# A helical minibinder against glutaredoxin-S15

The binder covered a mostly helical surface of monothiol glutaredoxin-S15 (mitochondrial isoform X2, from rosids). An aromatic- and proline-containing loop led into a central helix, with a second helical patch alongside. All structures and binding outcomes described here were computed from models of the complex, not measured.

Target sequence: MRYSTTVPSDPDTHEDFRPTNKLESSPLSLKDVVEQDVKENPVMIYMKGVPEFPQCGFSSLAVRVLKQYNVPLSARNILENPELKSAVKSFSNWPTFPQIFIKGEFIGGSDIILNMHQTGELKEKVKDIAANQEKSE

Starting binder, 73 residues: SPEELERERRRLLRAIEDNAATMNRIRRLIREAEREGGPRGAERARSLRVILRLMEEQRRRYVRALRAVIAAQ

Predicted starting complex, target first:
């Protein structure tokens, strides 16, 4: 019928660590998933919670700032997936969340995005994304 | 479950703390923009006040959610 991917790890793992992420697919690493995320989504945020209900004040700040621009915002909630959290940290070489990517480039967290907002740099960074959004209407 | 409610209460308290710290930082940036003055200082302050207002609205959402959790306990 369809592709069927066998998880390479032991399905009966007895790790009494944090319960977990043994359901993650082995043939595509989460590194590859993150690479695809940031390539395919012009504005991508990895955050605690979701944009509709952020689960920390720093993630809330980042979402509120980004929503001042007419751009598509894509998000993943790193609280749901510790392996995703680790993969994003390794990908960006940055230890904290939220993490914002624009046009494939790691920009930073909420403090950096707020500073760019007040200086006008964020508007310049996303202006071509906003123009495309208007054309697709 | 009682355990899920207690976890949610703690998460909401932490979110309120983080939100408050962020709002205080924004208030400081507004004061810096006001001290700068001129049209650019005024525009920066106005832009920051929009964000501050949205964070205040989020704080009220957290507080409402916290009250609901406490009432359910």
């Amino acid at each position: 019928m369809r592709y069927s991917t066998t998880v390479p790890s032991d399905p009966d793992t007895h790790e009494d660590f944090r319960p977990t992420n043994k359901l993650e697919s082995s043939p595509l690493s989460l590194k590859d998933v993150v690479e695809q995320d940031v390539k395919e989504n012009p504005v991508m945020i990895y955050m605690k919670g979701v944009p509709e209900f952020p689960q920390c004040g720093f993630s809330s700040l980042a979402v509120r700032v980004l929503k001042q621009y007419n751009v598509p915002l894509s998000a993943r909630n790193i609280l749901e997936n510790p392996e995703l959290k680790s993969a994003v940290k390794s990908f960006s070489n940055w230890p904290t969340f939220p993490q914002i990517f624009i046009k494939g480039e790691f920009i930073g967290g909420s403090d950096i995005i707020l500073n760019m907002h007040q200086t006008g740099e964020l508007k310049e960074k996303v202006k071509d994304i906003a123009a495309n959004q208007e054309k697709s209407e | 479950s009682p355990e899920e409610l207690e976890r949610e209460r703690r998460r909401l308290l932490r979110a309120i703390e983080d939100n408050a710290a962020t709002m205080n930082r924004i208030r400081r940036l507004i004061r810096e923009a006001e001290r700068e003055g001129g049209p650019r200082g005024a525009e920066r302050a106005r832009s920051l006040r929009v964000i501050l207002r949205l964070m205040e609205e989020q704080r009220r959402r957290y507080v409402r959610a916290l009250r609901a959790v406490i009432a359910a306990q």

On the target, the loop ran from E52 to C56, the central helix carried G57, F58, S60, L61, R64, V65 and Q68, and the neighboring patch included L114, H117 and Q118. The binder laid two helices across this surface. Each variant was built on the current lead, initially the starting design, and compared with it.

## 1. L29T + R44I

L29T + R44I was strongly disfavored by the calculation. Binder L29, on helix 1, had rested against target L114, while R44, on helix 2, had only grazed target Q118. The variant could not be placed reliably. Threonine offers a leucine partner less nonpolar surface, and isoleucine removes a charge, but either change could have been responsible.

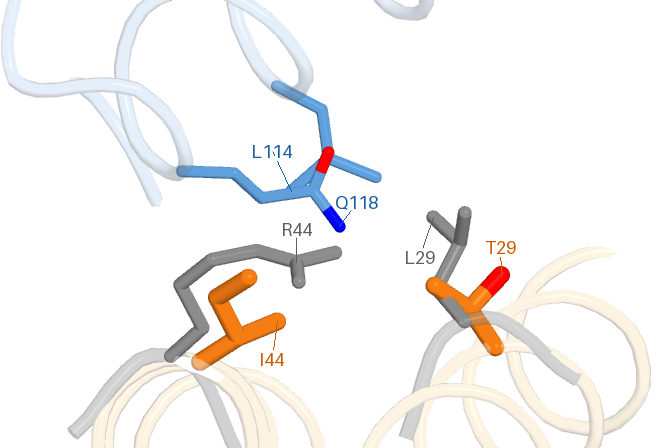
L29T + R44I beside target L114 and Q118, with old side chains in gray, new ones in orange and target residues in blue. Dashes in these pictures mark polar contacts in a single prediction; a bond that most other predictions lack is treated as absent in the text.

## 2. L29F + M55F

Predicted affinity was much lower with L29F + M55F. Binder L29 had met target L114, and M55, on helix 2, had lain against target S60 and L61. No dependable binding mode emerged. Both sites stayed hydrophobic, so the difficulty may have been fitting a rigid ring where a more adaptable chain had been.

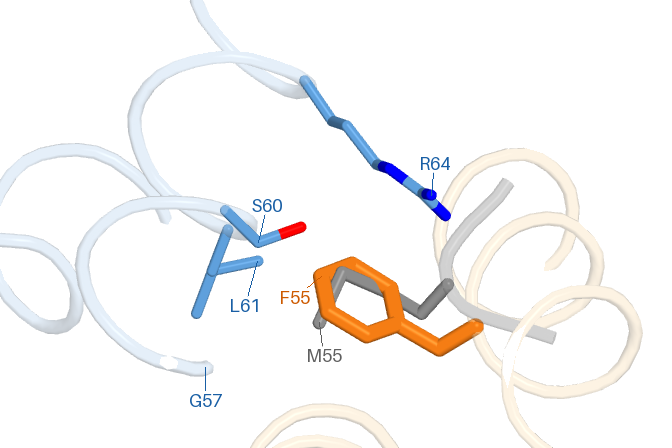
M55F with target G57, S60, L61 and R64.

## 3. N19A + L54R

N19A + L54R scored far below the starting design. Binder position 19 skimmed target G57 as either residue, and position 54 still lay against target R64. The contacts therefore changed little, but swapping leucine for arginine put one positive charge beside another. Repulsion is a plausible explanation, although N19A was not tested separately.

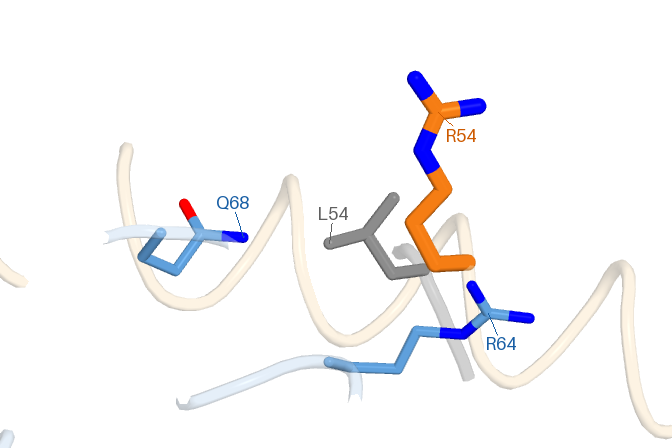
L54R with target R64 and Q68.

## 4. M55W + Y62L

M55W + Y62L was predicted to destabilize the complex severely. Binder Y62, on helix 2, had touched target F53 and hydrogen-bonded to the backbone of P54. Leucine has neither a ring nor a side-chain hydrogen-bond donor, and tryptophan at 55 may have crowded target S60 and L61. With no trustworthy pose, these possibilities could not be separated.

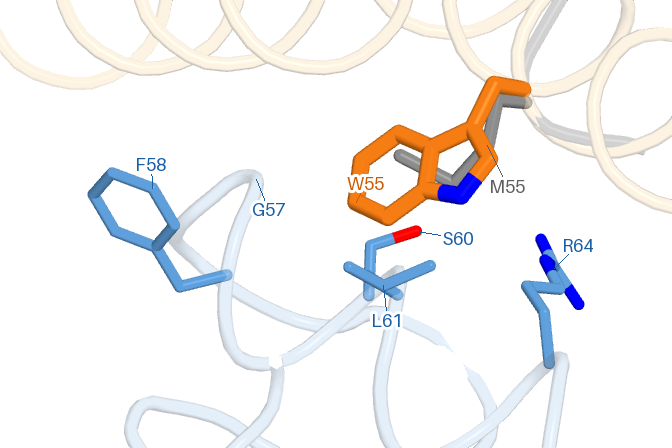
M55W laid onto the earlier design's pose, with target G57, F58, S60, L61 and R64.

## 5. A15Y

A15Y lowered the predicted affinity. Binder A15, on helix 1, had brushed target Q55 and G57; tyrosine reached P54, Q55, C56 and S60, hydrogen-bonding to the serine. Elsewhere binder T22 gained contact with target G57, but L29 lost target L114 and M55 lost target S60. The ring seemed to win local contacts at the expense of the wider fit.

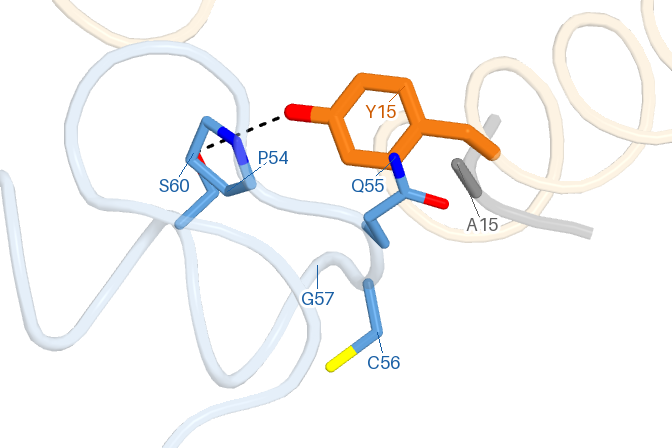
A15Y with target P54, Q55, C56, G57 and S60.

## 6. Q58V

The calculation heavily disfavored Q58V. Binder Q58, on helix 2, had hydrogen-bonded to target R64, and the valine variant found no convincing position on the target. Valine is short, cannot make that bond and is less suited to a helix. This single substitution suggested that a long polar side chain mattered here.

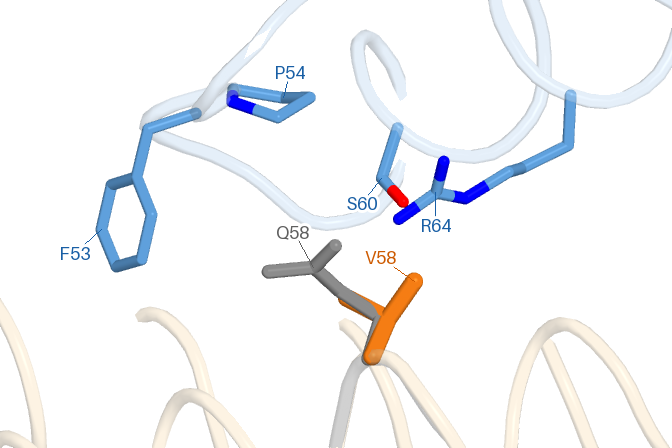
Q58V laid onto the earlier design's pose, with target F53, P54, S60 and R64.

## 7. V50L + M55V

V50L + M55V scored well below the current lead. Binder V50 had made only marginal contact with target Q68, whereas M55 had engaged S60 and L61. The new arrangement was too uncertain to read. Valine may have lacked methionine's reach, though the larger residue at 50 could also have contributed.

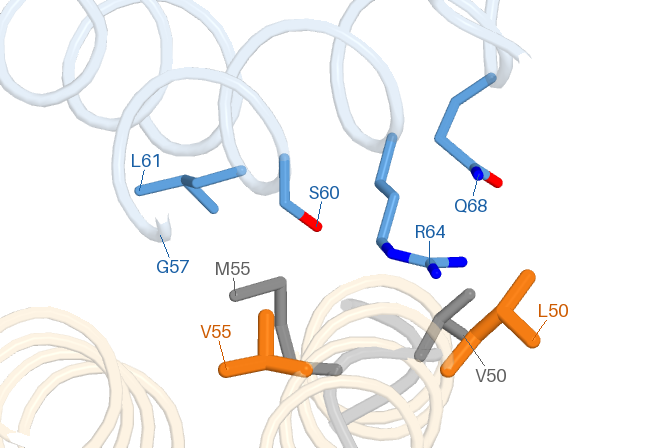
M55V and V50L with target G57, S60, L61, R64 and Q68.

## 8. T22F

With T22F, predicted affinity fell sharply. Binder T22, on helix 1, had touched target L61; phenylalanine kept that contact and added F58, while binder M55 lost target S60. Nonpolar chemistry should suit these partners, so I suspect the ring was too bulky to let the neighboring helix settle.

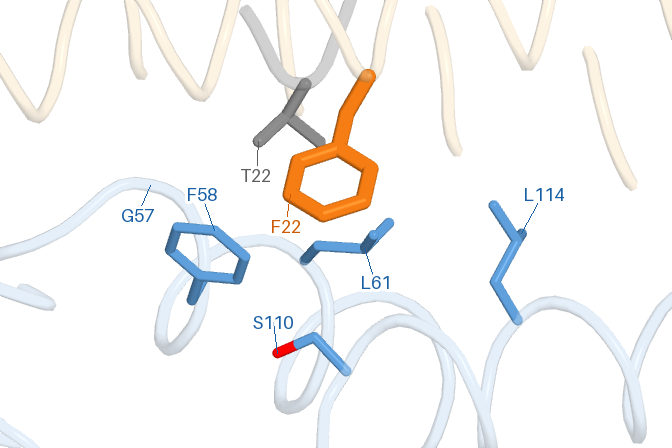
T22F with target G57, F58, L61 and L114.

## 9. A15G + I26L

A15G + I26L was predicted to destabilize the complex. Glycine gave up binder A15's light contacts with target Q55 and G57. Leucine at 26 met target L114 as isoleucine had, but binder L29 no longer did. Glycine's flexibility or leucine's different branching could have unsettled helix 1.

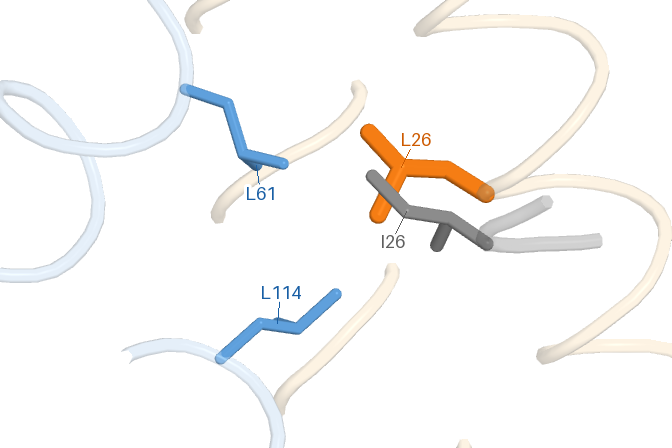
I26L with target L61 and L114.

## 10. R25N + R44D

Predicted affinity was far lower for R25N + R44D. Binder R25 had lightly touched target D111 and N115, and R44 had just reached Q118. The variant gave no reliable pose, and such slight contacts hardly explain so large a loss. Removing positive charge, including that near acidic D111, was one possible cause.

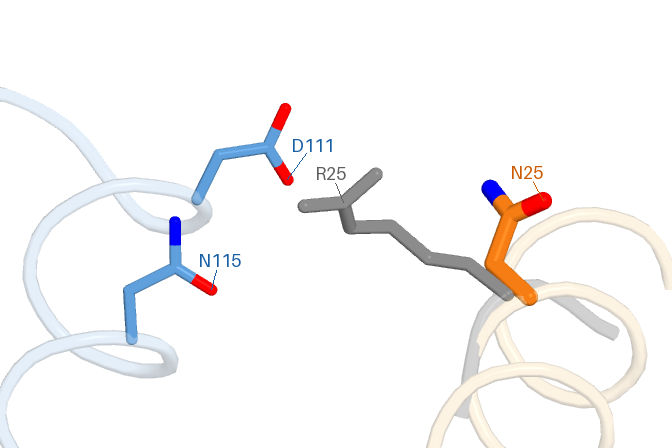
R25N laid onto the earlier design's pose, with target D111 and N115.

## 11. L48R

L48R was predicted to destabilize the complex markedly. Binder L48, on helix 2, had leaned against target Q118; with arginine, the binder's placement became uncertain. Although glutamine is polar, its methylene groups can support a leucine, and a long charged side chain probably fitted that setting poorly.

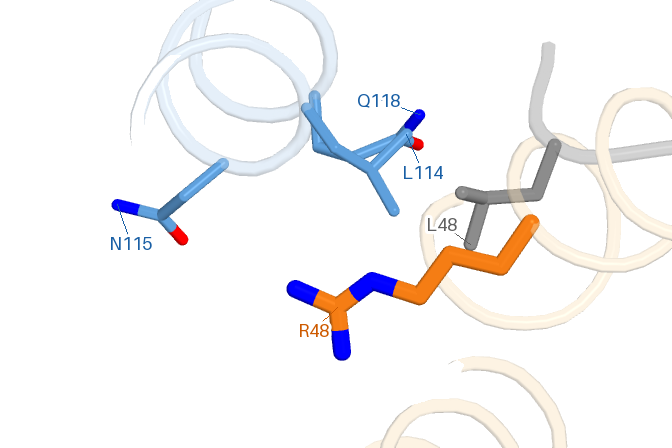
L48R with target L114, N115 and Q118.

## 12. A21I + Y62W

A21I + Y62W scored far above the starting design and became the current lead. Binder position 21 had no persistent target contact before or after. W62 retained tyrosine's contact with target F53 and its hydrogen bond to the P54 backbone, while spreading over P54, C56, G57 and S60. Binder M55 lost target S60.

The indole offers a broader surface while keeping a hydrogen-bond donor, making it the likelier source of the gain. Its effect was not isolated, however, and both substitutions were carried forward.

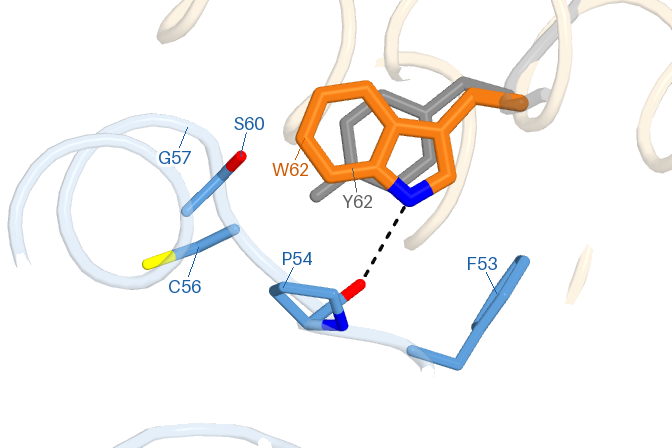
Y62W, with the old binder laid onto the new pose, beside target F53, P54, C56, G57 and S60.

## 13. R14W + Q58E

R14W + Q58E scored below the new lead. Binder position 14 had no lasting target contact either way. E58 replaced glutamine's hydrogen bond to target R64 with a salt bridge, touched P54 and hydrogen-bonded to S60. Binder I21 gained target F58 and M55 regained target S60.

Against this, binder A15 lost target C56, and binder R44 and R61 lost hydrogen bonds to target Q118 and the E52 backbone, respectively. Those losses may have outweighed the salt bridge, but R14W could also have been at fault.

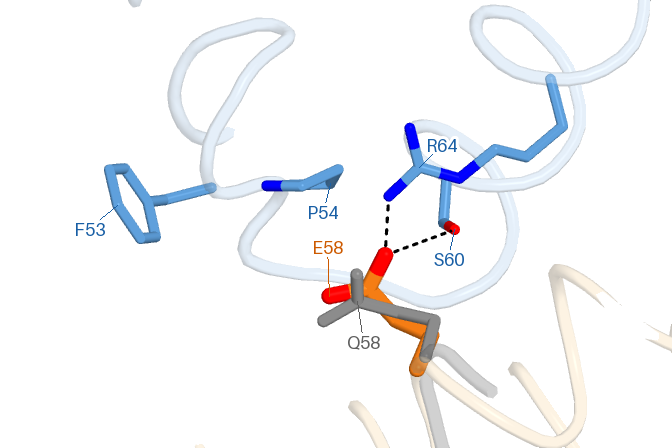
Q58E with target F53, P54, S60 and R64.

## 14. R14K + A15R

R14K + A15R left predicted affinity essentially unchanged and was not retained. Binder K14, like R14, made no consistent target contact. R15 exchanged alanine's contact with target C56 for a salt bridge to target D12 and hydrogen bonds to Q55.

The pose shifted. Binder I21 met target F58, R25 paired with target D111, and R44 lay against target Q118. Meanwhile binder R11, S47 and R61 lost their interactions with target Q55, H117 and E52, respectively. Gains and losses apparently canceled.

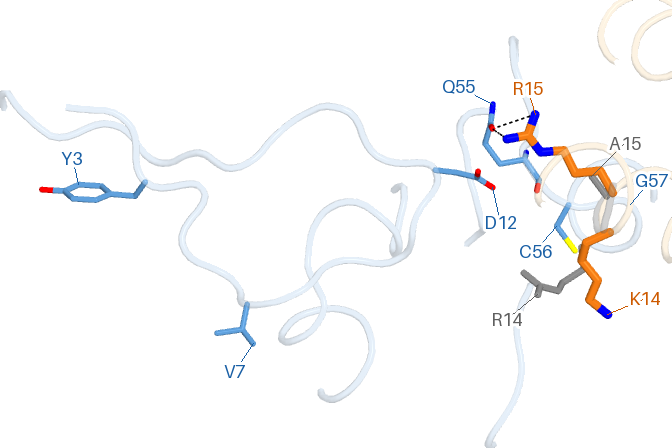
A15R and R14K with target D12, Q55, C56 and G57.

## 15. R44K

R44K scored about level with the current lead, which stayed in place. Binder R44 had hydrogen-bonded to target Q118, whereas lysine made only glancing contact. That bond therefore appeared dispensable. Lysine preserved the positive charge, unlike the isoleucine and aspartate tried earlier, though both of those had accompanied other substitutions.

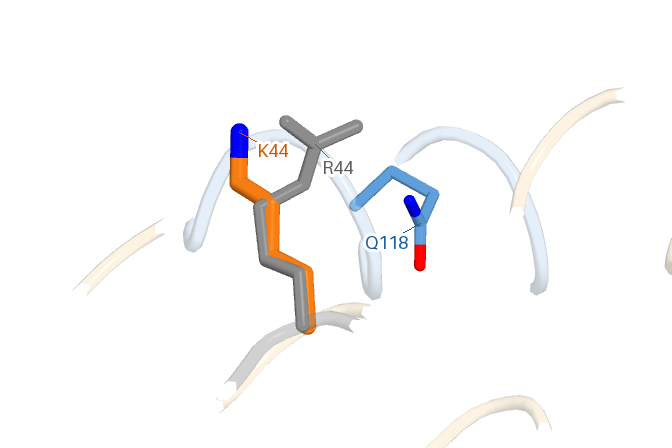
R44K, with the old binder laid onto the new pose, beside target Q118.

## 16. D18E + M55F

D18E + M55F was disfavored by a wide margin in the calculation. Binder D18, on helix 1, had sat against target F58, and M55 against L61. No credible pose was obtained. Glutamate kept the charge but added length, and the ring at 55 may again have fitted badly; neither was tested alone.

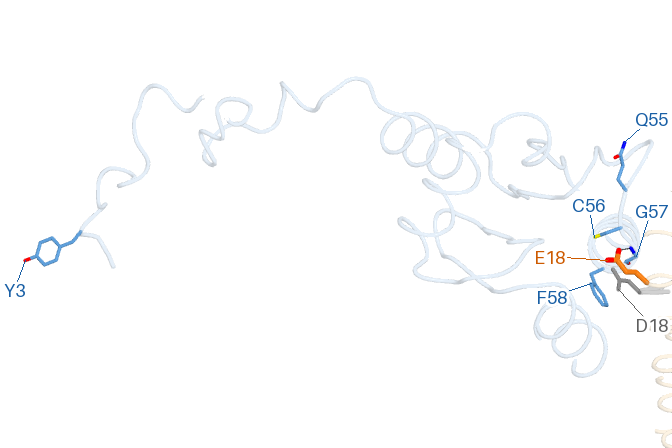
D18E with target Q55, C56, G57 and F58.

## 17. T22I

Predicted affinity was higher with T22I, which became the current lead. Binder T22 had contacted only target L61, while isoleucine covered G57, F58 and L61. Binder M55 recovered target S60, and R44 lost its hydrogen bond to target Q118. Isoleucine keeps threonine's branched shape but is nonpolar and slightly larger. It probably filled this site without the crowding suspected for phenylalanine, which had been tried on the starting design.

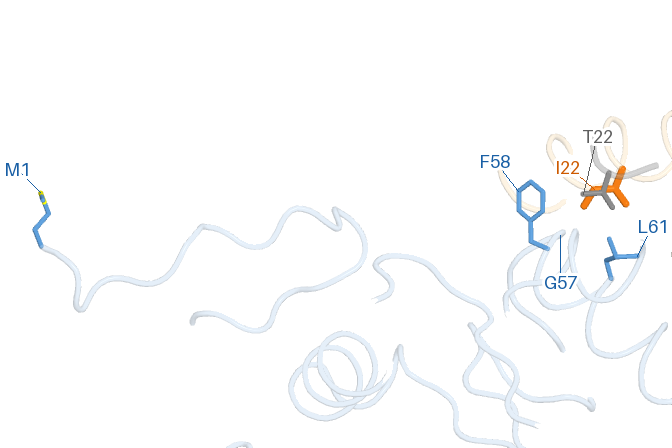
T22I with target G57, F58 and L61.

## The final design and what the target wants

The best design carried A21I + T22I + Y62W. It scored far above the start, and its interface was predicted with confidence.

Final binder: SPEELERERRRLLRAIEDNAIIMNRIRRLIREAEREGGPRGAERARSLRVILRLMEEQRRRWVRALRAVIAAQ

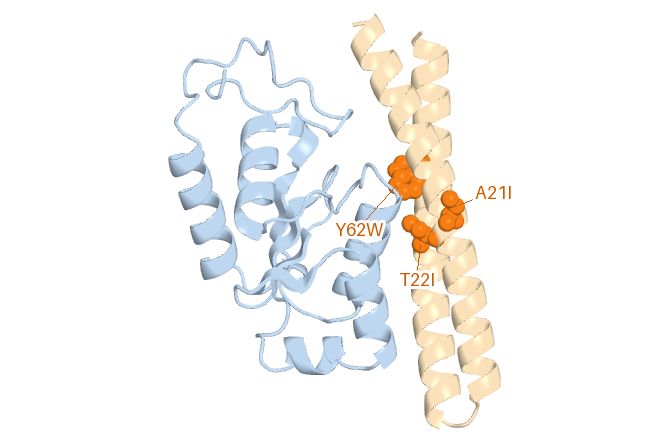
The final complex, with the target in pale blue, the binder in pale orange and side chains that differ from the start as orange spheres.

The predictions favored a broad aromatic residue with a hydrogen-bond donor at binder position 62, covering the target from F53 to S60 and bonding to the P54 backbone, although tryptophan arrived together with I21. At binder 22 they favored a medium-sized, branched hydrophobe against target G57, F58 and L61. Binder 58 did best with glutamine, a long polar partner for target R64.

Around these, the favored design kept aliphatic contacts from binder L29 to target L114, L48 to Q118, I51 to V65 and Q68, and L54 to R64. Flexible binder M55 lay over target S60 and L61; every variant replacing it scored far lower, though each had a second substitution. Small A15 and D18 sat against target C56 and F58. Hydrogen bonds from binder E8, R25, S47 and R61 reached target Q55, N115, H117 and the E52 backbone, respectively.

The calculations argued against phenylalanine at binder 22, tyrosine at 15, valine at 58 and arginine at 48, and less conclusively against added positive charge at 54. Extra local contacts were not enough: the predictions favored side chains that filled their own site while leaving the rest of the interface largely in place.